User: The target is a PilZ domain-containing protein from Alphaproteobacteria.

Target sequence: MRPCVNFGSNLAYSEIRREGREDVYYRARAFGPDAKQLNFIIVNISPHGLMARCDDAFETGARIRVVLPHAGTVVADVRWALGGRIGCQFERAIDLASYYELISTMVKAK

Starting nanobody, numbered sequentially: DVQLVESGGGLVHPGGSLRLSCAASGRTFSILAMGWFRQAPGKDREFVAAILWSDGGAYYADSVQGRFTISRDNDKNSVYLQMNSLKPEDTAVYYCAALLSYGSPTDLKYYDYWGRGTQVTVSS

The predicted pose of the binder on its target:
């Protein structure tokens, strides 16, 4: 249970924004190291990384490019790929302003 | 910031069953996966099973595949390990753990928070 947010204070709000992790279901354009387009459905995202449904095999450390709304094309380092799921960390964290716009788009997408 | 409490361990004869529970509290909205690991006397801690929080996808060590089932209850922030057809080799302290990063759910080094463990002993 989170405490009530005080409208005159940004501290608690800033801490909530930094955590930013969201469950989503968003089909994204993504490209493997060989530039082949992947079947890539993001199921969880934060400013620092994502988890997606993707059946392609990758070695740890492989780099994929993911096209994200409001954040453009980001480079994601594959941490693991098992059982049709893939976990990635972004090479650079998504800027928070862009991230909040991204989340607004992904959550509102039907 | 995540606290984990295991329960359900005990002594059982070979072929028996036990159900382990793990309740999570604290910053539980940040959890990406929950896992069970075990450590037998004189051995390294090893992966047993994990479940993804977002869609319930489950992973098992080869040694327990088909005998153990991991499940979750999102409303209770809890995960369970149903252990059937228990063998003496399953004797260990079982640890619940929470993954908050995008690291592999089967690799103990990425798990950020750990319970204190519950003893499972399979013996005649």

Expert: All structures and binding effects described here are computed, not measured.

User: What does L100V/Y102M do in CDR3? L100's backbone hydrogen-bonds to target R21. Y102 hydrogen-bonds to target N44, S46, G49 and W80, and packs against G49, L50 and M51.

Expert: Predicted affinity decreases. V100 only grazes R21, while M102 rests on target L50, M51 and G87 without hydrogen bonds. Losing polar contacts probably costs both positions.

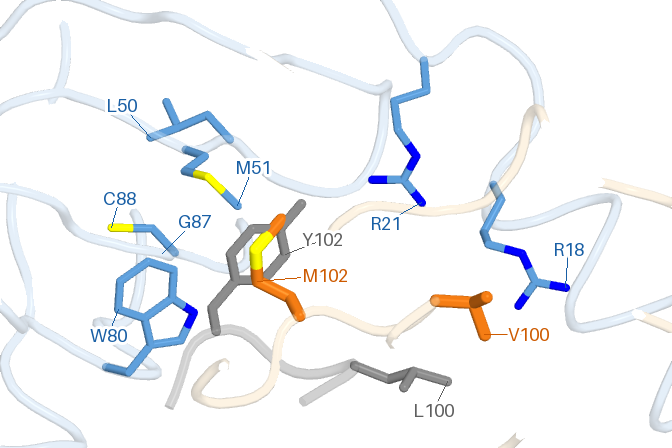
L100V/Y102M near target R21, L50 and M51, with old side chains gray, new ones orange and target residues blue. In every panel, a dashed line is a polar contact in that particular model; a bond that most other predictions lack is treated as absent in the text.

User: And R27F/L32N in CDR1? R27 has no lasting contact, and L32 lies against target R21 and N44.

Expert: This is a predicted gain, and becomes the parent. F27 stays uninvolved, while N32 keeps the R21 packing and hydrogen-bonds to N44. Binder S30 and S54 add hydrogen bonds to target R21 and D23, and binder L52 reaches target W80. An amide plausibly suits this polar patch, though neither substitution appears alone.

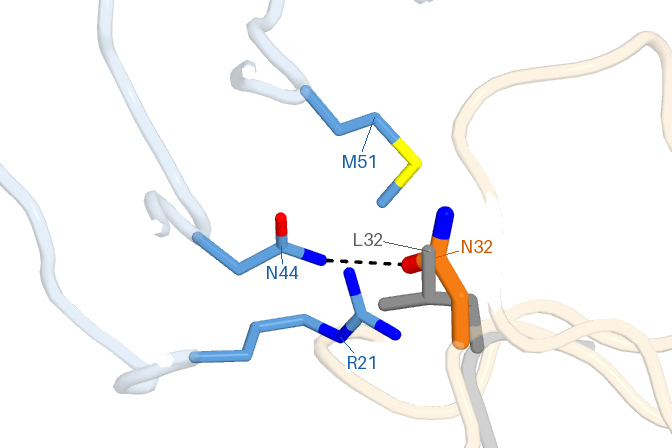
L32N with target R21, N44 and M51.

User: G57 in CDR2 just brushes target R85. What about G57A?

Expert: It is expected to hurt. A57 packs against R85, but binder D55 loses its salt bridge to target R53, and binder Y102 its packing on N44. The added methyl may nudge the loop out of place.

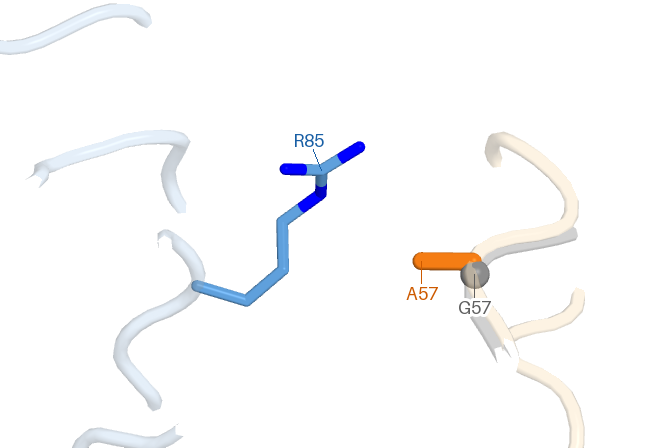
G57A beside target R85.

User: How does Y102F/P105D fare? Y102 now hydrogen-bonds to target R21, N44, G49 and W80, and P105 rests on W80.

Expert: Predicted affinity decreases sharply, and no reliable binding mode emerges. Removing the tyrosine's hydroxyl or the proline's rigidity could be responsible.

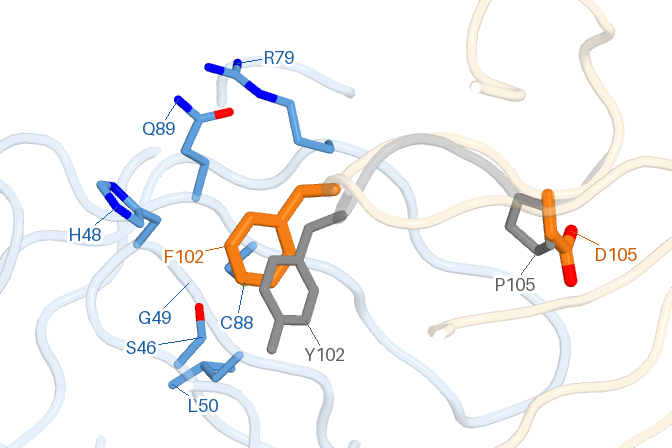
Y102F/P105D overlaid on the parent's pose, near target S46, G49 and R79.

User: And Y102F/P105R, with the opposite charge replacing the proline on target W80?

Expert: Again there is a large predicted loss, with the nanobody's placement uncertain. Both charges fare badly, which points toward what the mutants share, the missing hydroxyl and proline.

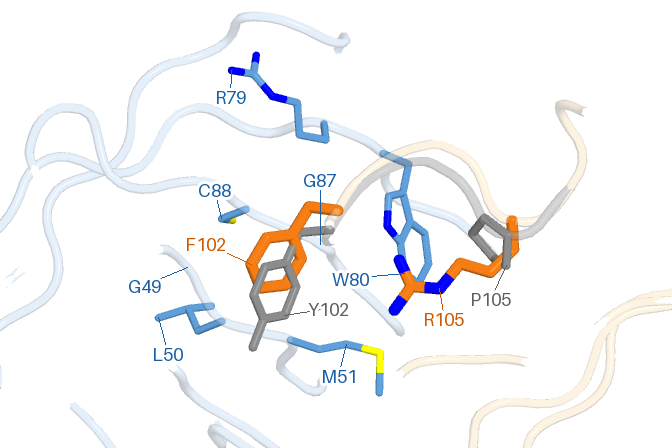
Y102F/P105R overlaid on the parent's pose, near target M51, R79 and W80.

User: What about S30K/S104Y? S30 hydrogen-bonds to target R21 through backbone and side chain, and S104 touches target W80.

Expert: The pair is predicted to be strongly deleterious. K30 trades the side-chain bond for a salt bridge with target D23, and Y104 packs on W80 and L82. These reasonable-looking contacts leave the size of the loss unexplained.

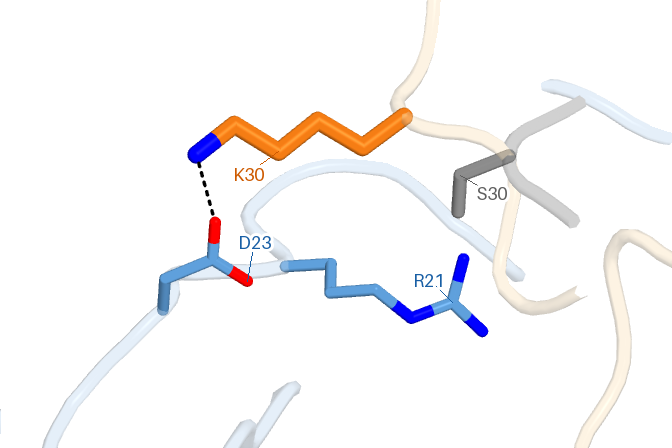
S30K with target R21 and D23.

User: Y59 in CDR2 packs against target L82 and hydrogen-bonds to its backbone, while P105 sits on target W80. What does Y59T/P105L do?

Expert: It is expected to hurt badly, and the complex is too uncertain to read. Threonine may be too short to cover L82, or CDR3 may need its proline.

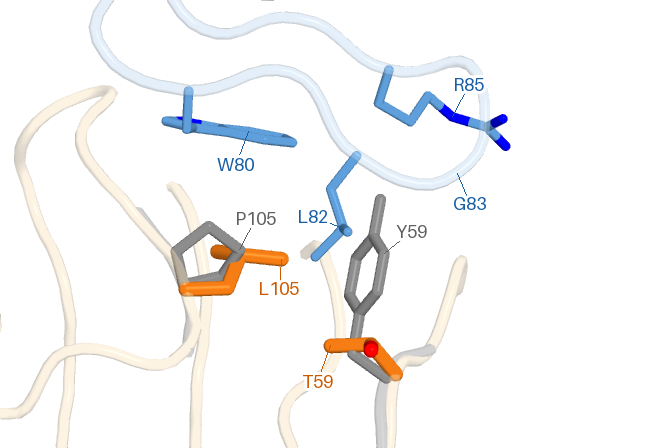
Y59T/P105L overlaid on the parent's pose, near target W80 and L82.

User: And G103I/S104Y? G103's backbone hydrogen-bonds to target W80, which S104 also touches.

Expert: Predicted affinity drops steeply, with no dependable placement. Two bulky neighbors may crowd the loop, and S104Y has now appeared in two large predicted losses.

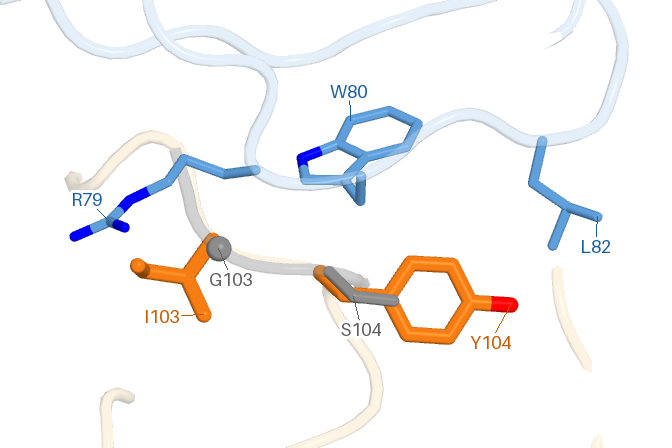
G103I/S104Y near target R79, W80 and L82.

User: What does G103E alone do to that backbone contact with target W80?

Expert: Predicted affinity increases, making this the parent. E103 keeps the hydrogen bond, packs against target R79 and forms a salt bridge with it. Glycine is thus dispensable here, and pairing with the positive arginine likely explains the gain.

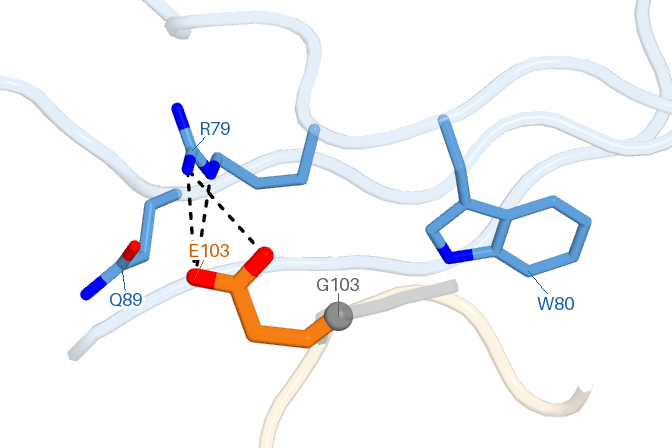
G103E with target R79, W80 and Q89.

User: How about F29M/Y59L? F29 in CDR1 makes no persistent contact, and Y59 both packs on and hydrogen-bonds to target L82.

Expert: This is predicted to be beneficial, and both substitutions carry forward. M29 stays off the target, and L59 keeps the packing without the hydrogen bond. Nonpolar contact with L82 appears sufficient, but the contacts do not reveal which substitution brings the gain.

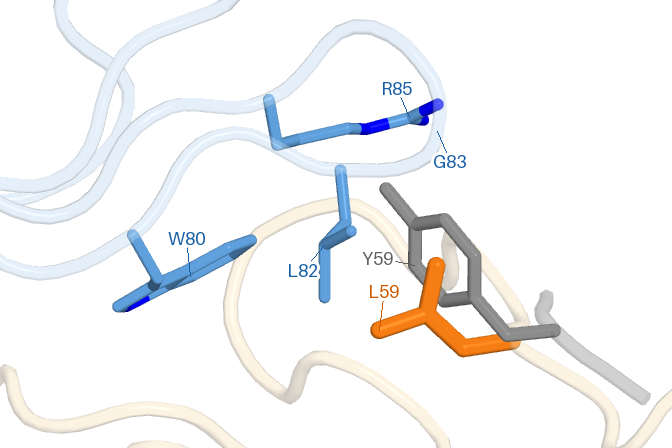
Y59L with target W80, L82, G83 and R85.

User: And D55T/Y102L? D55 in CDR2 forms salt bridges with target R53 and R85, while Y102 lies along target G49, L50 and M51.

Expert: A large loss is predicted, with no trustworthy pose. Threonine lacks the charge and leucine the ring and hydroxyl, so two likely anchors vanish together.

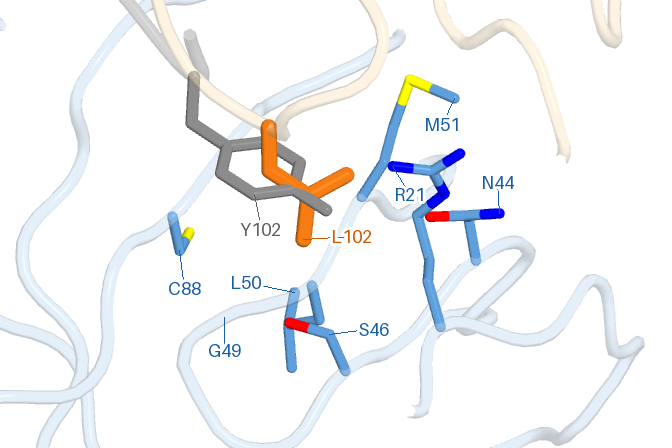
Y102L near target N44, G49, L50 and M51.

User: What about S30Y/S54N? S30 hydrogen-bonds to target R21. S54 in CDR2 hydrogen-bonds to target D23 and N44 and packs against V43 and N44.

Expert: Predicted affinity decreases greatly. Y30 packs on R21 and hydrogen-bonds to D23, and N54 engages only V43. Binder Y102 gains packing on target S46, but binder N32 loses its bond to N44. Larger side chains seem to disrupt the network the serines support.

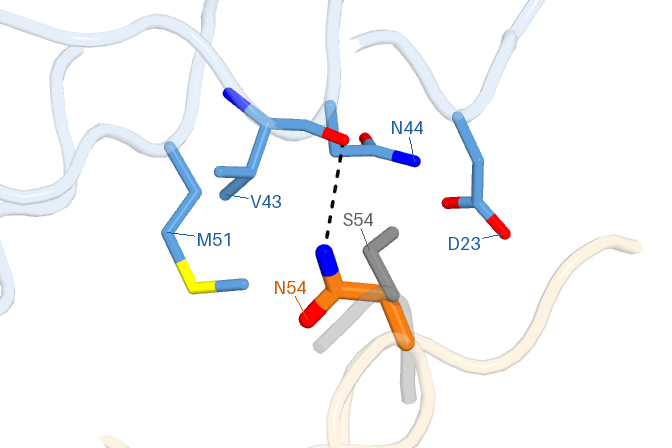
S54N with target D23, V43 and N44.

User: And S30D/S104D, at the serines touching target R21 and W80, respectively?

Expert: That is expected to hurt. D30 keeps the backbone bond and packs on R21, but forms neither a side-chain hydrogen bond nor a salt bridge. D104 still touches W80. Both acids may pay for shedding water without finding a charged partner.

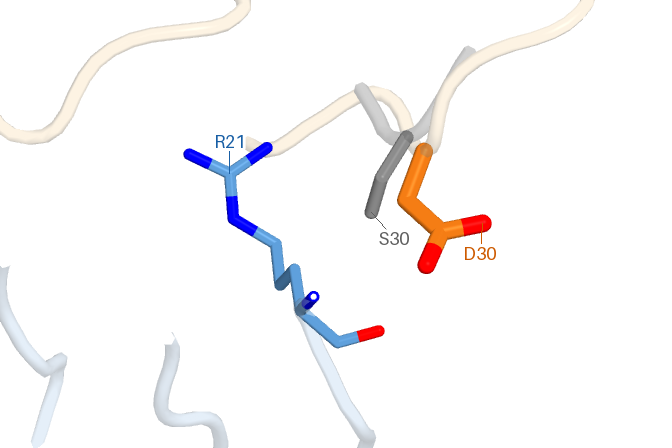
S30D beside target R21.

User: T28 in CDR1 has no stable contact, and E103 pairs with target R79. What does T28N/E103H do?

Expert: It gives a large predicted loss. N28 skims target E19, and binder L100 loses its packing on target R18. H103 keeps the R79 packing and the backbone bond to W80, but not the salt bridge, suggesting that the charge is what matters.

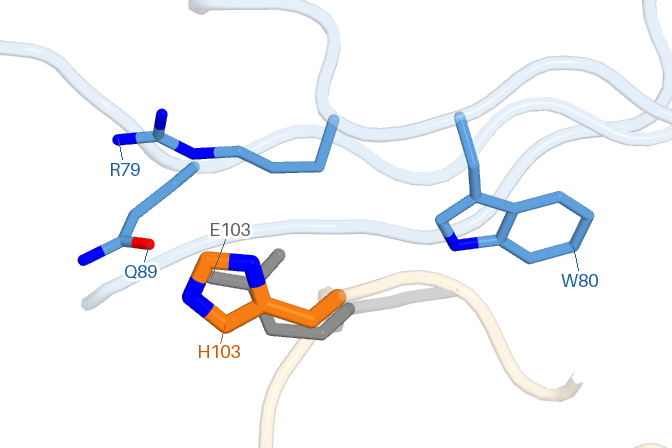
E103H with target R79, W80 and Q89.

User: How does D55F/Y102T fare, replacing the partner of target R53 and R85 and the ring on target M51?

Expert: It is predicted to be highly deleterious, and the binding mode is unresolved. Phenylalanine cannot form salt bridges, and threonine's hydroxyl probably cannot reach as far as tyrosine's.

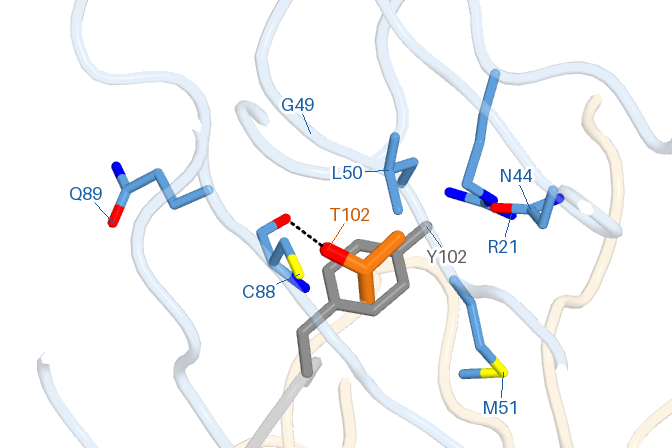
Y102T near target N44, G49, L50 and M51.

User: And S54H/Y102V? Both original residues hydrogen-bond to target N44.

Expert: Predicted affinity falls heavily, and the nanobody finds no convincing position. Histidine may be too bulky for serine's site, while valine offers neither tyrosine's reach nor its hydroxyl.

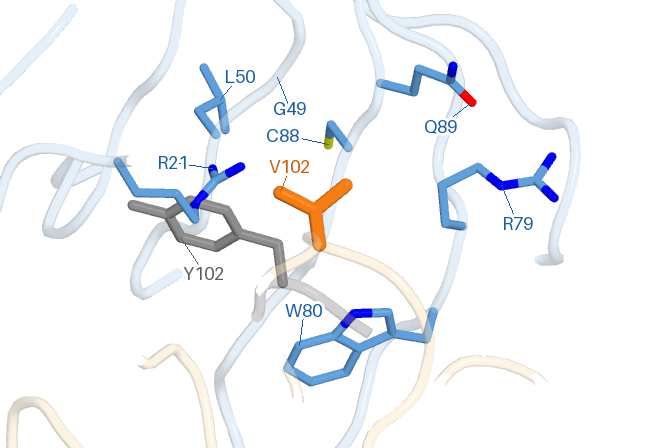
Y102V near target G49, L50 and W80.

User: L59 packs against target L82. What about L59G?

Expert: This single substitution is expected to hurt greatly. G59 hardly reaches L82, and the nanobody shifts, bringing its L52 and P105 onto that residue. Binder S30, N32 and S54 lose hydrogen bonds to target R21, N44 and D23, respectively. A sizable side chain at 59 apparently steadies the whole interface.

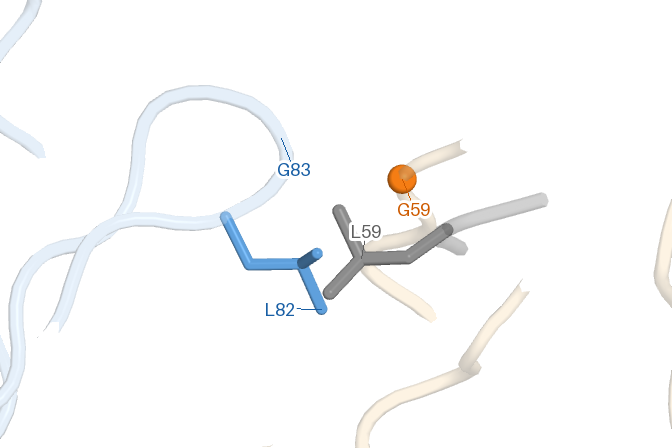
L59G with target L82 and G83.

User: And T28S/N32G? T28 stays clear of the target, while N32 packs on target R21 and hydrogen-bonds to N44.

Expert: The predicted loss is large. S28 and G32 only graze target R18 and R21, respectively. Binder Y102 adds packing on target S46, but binder S30 loses its backbone bond to R21, and binder S54 its bonds to D23 and N44. The side chain at 32 probably braces this network.

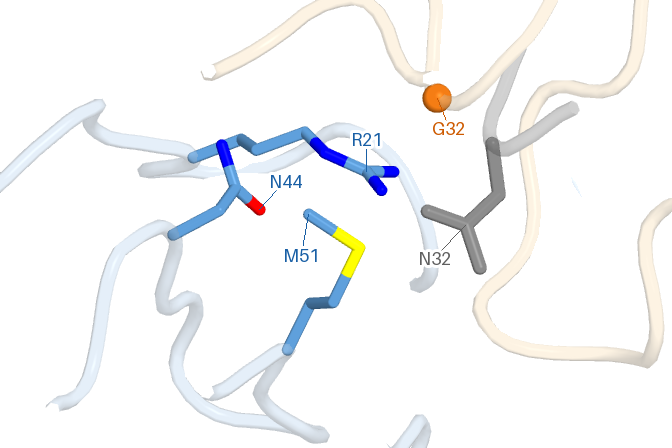
N32G with target R21, N44 and M51.

User: Which design is best overall, and what does this target want?

Expert: The best is R27F/F29M/L32N/Y59L/G103E, with a confidently modelled interface and a large predicted gain over the start.

Its sequence: DVQLVESGGGLVHPGGSLRLSCAASGFTMSINAMGWFRQAPGKDREFVAAILWSDGGALYADSVQGRFTISRDNDKNSVYLQMNSLKPEDTAVYYCAALLSYESPTDLKYYDYWGRGTQVTVSS

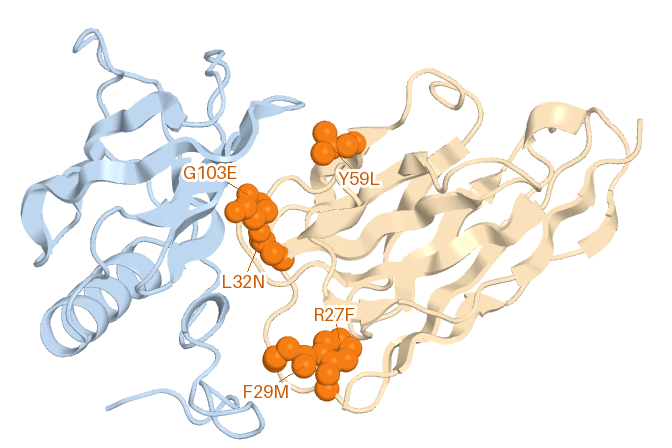
The final complex, with the target pale blue, the nanobody pale orange and side chains that differ from the start as orange spheres.

In CDR3, the predictions favor tyrosine at 102, packing on target G49, L50 and M51 and hydrogen-bonding to N44 and nearby backbone. They also favor glutamate at 103 facing target R79, serine and proline at 104 and 105 against target W80, and L100 beside target R18 and R21.

Elsewhere, they favor small polar residues, binder S30, N32 and S54, around target R21, D23 and N44. Binder D55 supplies an acid for target R53 and R85, binder L52 packs on target M51 and W80, and leucine at 59 covers target L82.

They disfavor bulk at binder positions 30, 54 and 104, alanine at 57, glycine at 32 or 59, losing the acids at 55 and 103, and replacing Y102 or P105. Only the preferences at 57, 59 and 103 rest on single substitutions. The others are inferred from pairs and contacts, and are less certain.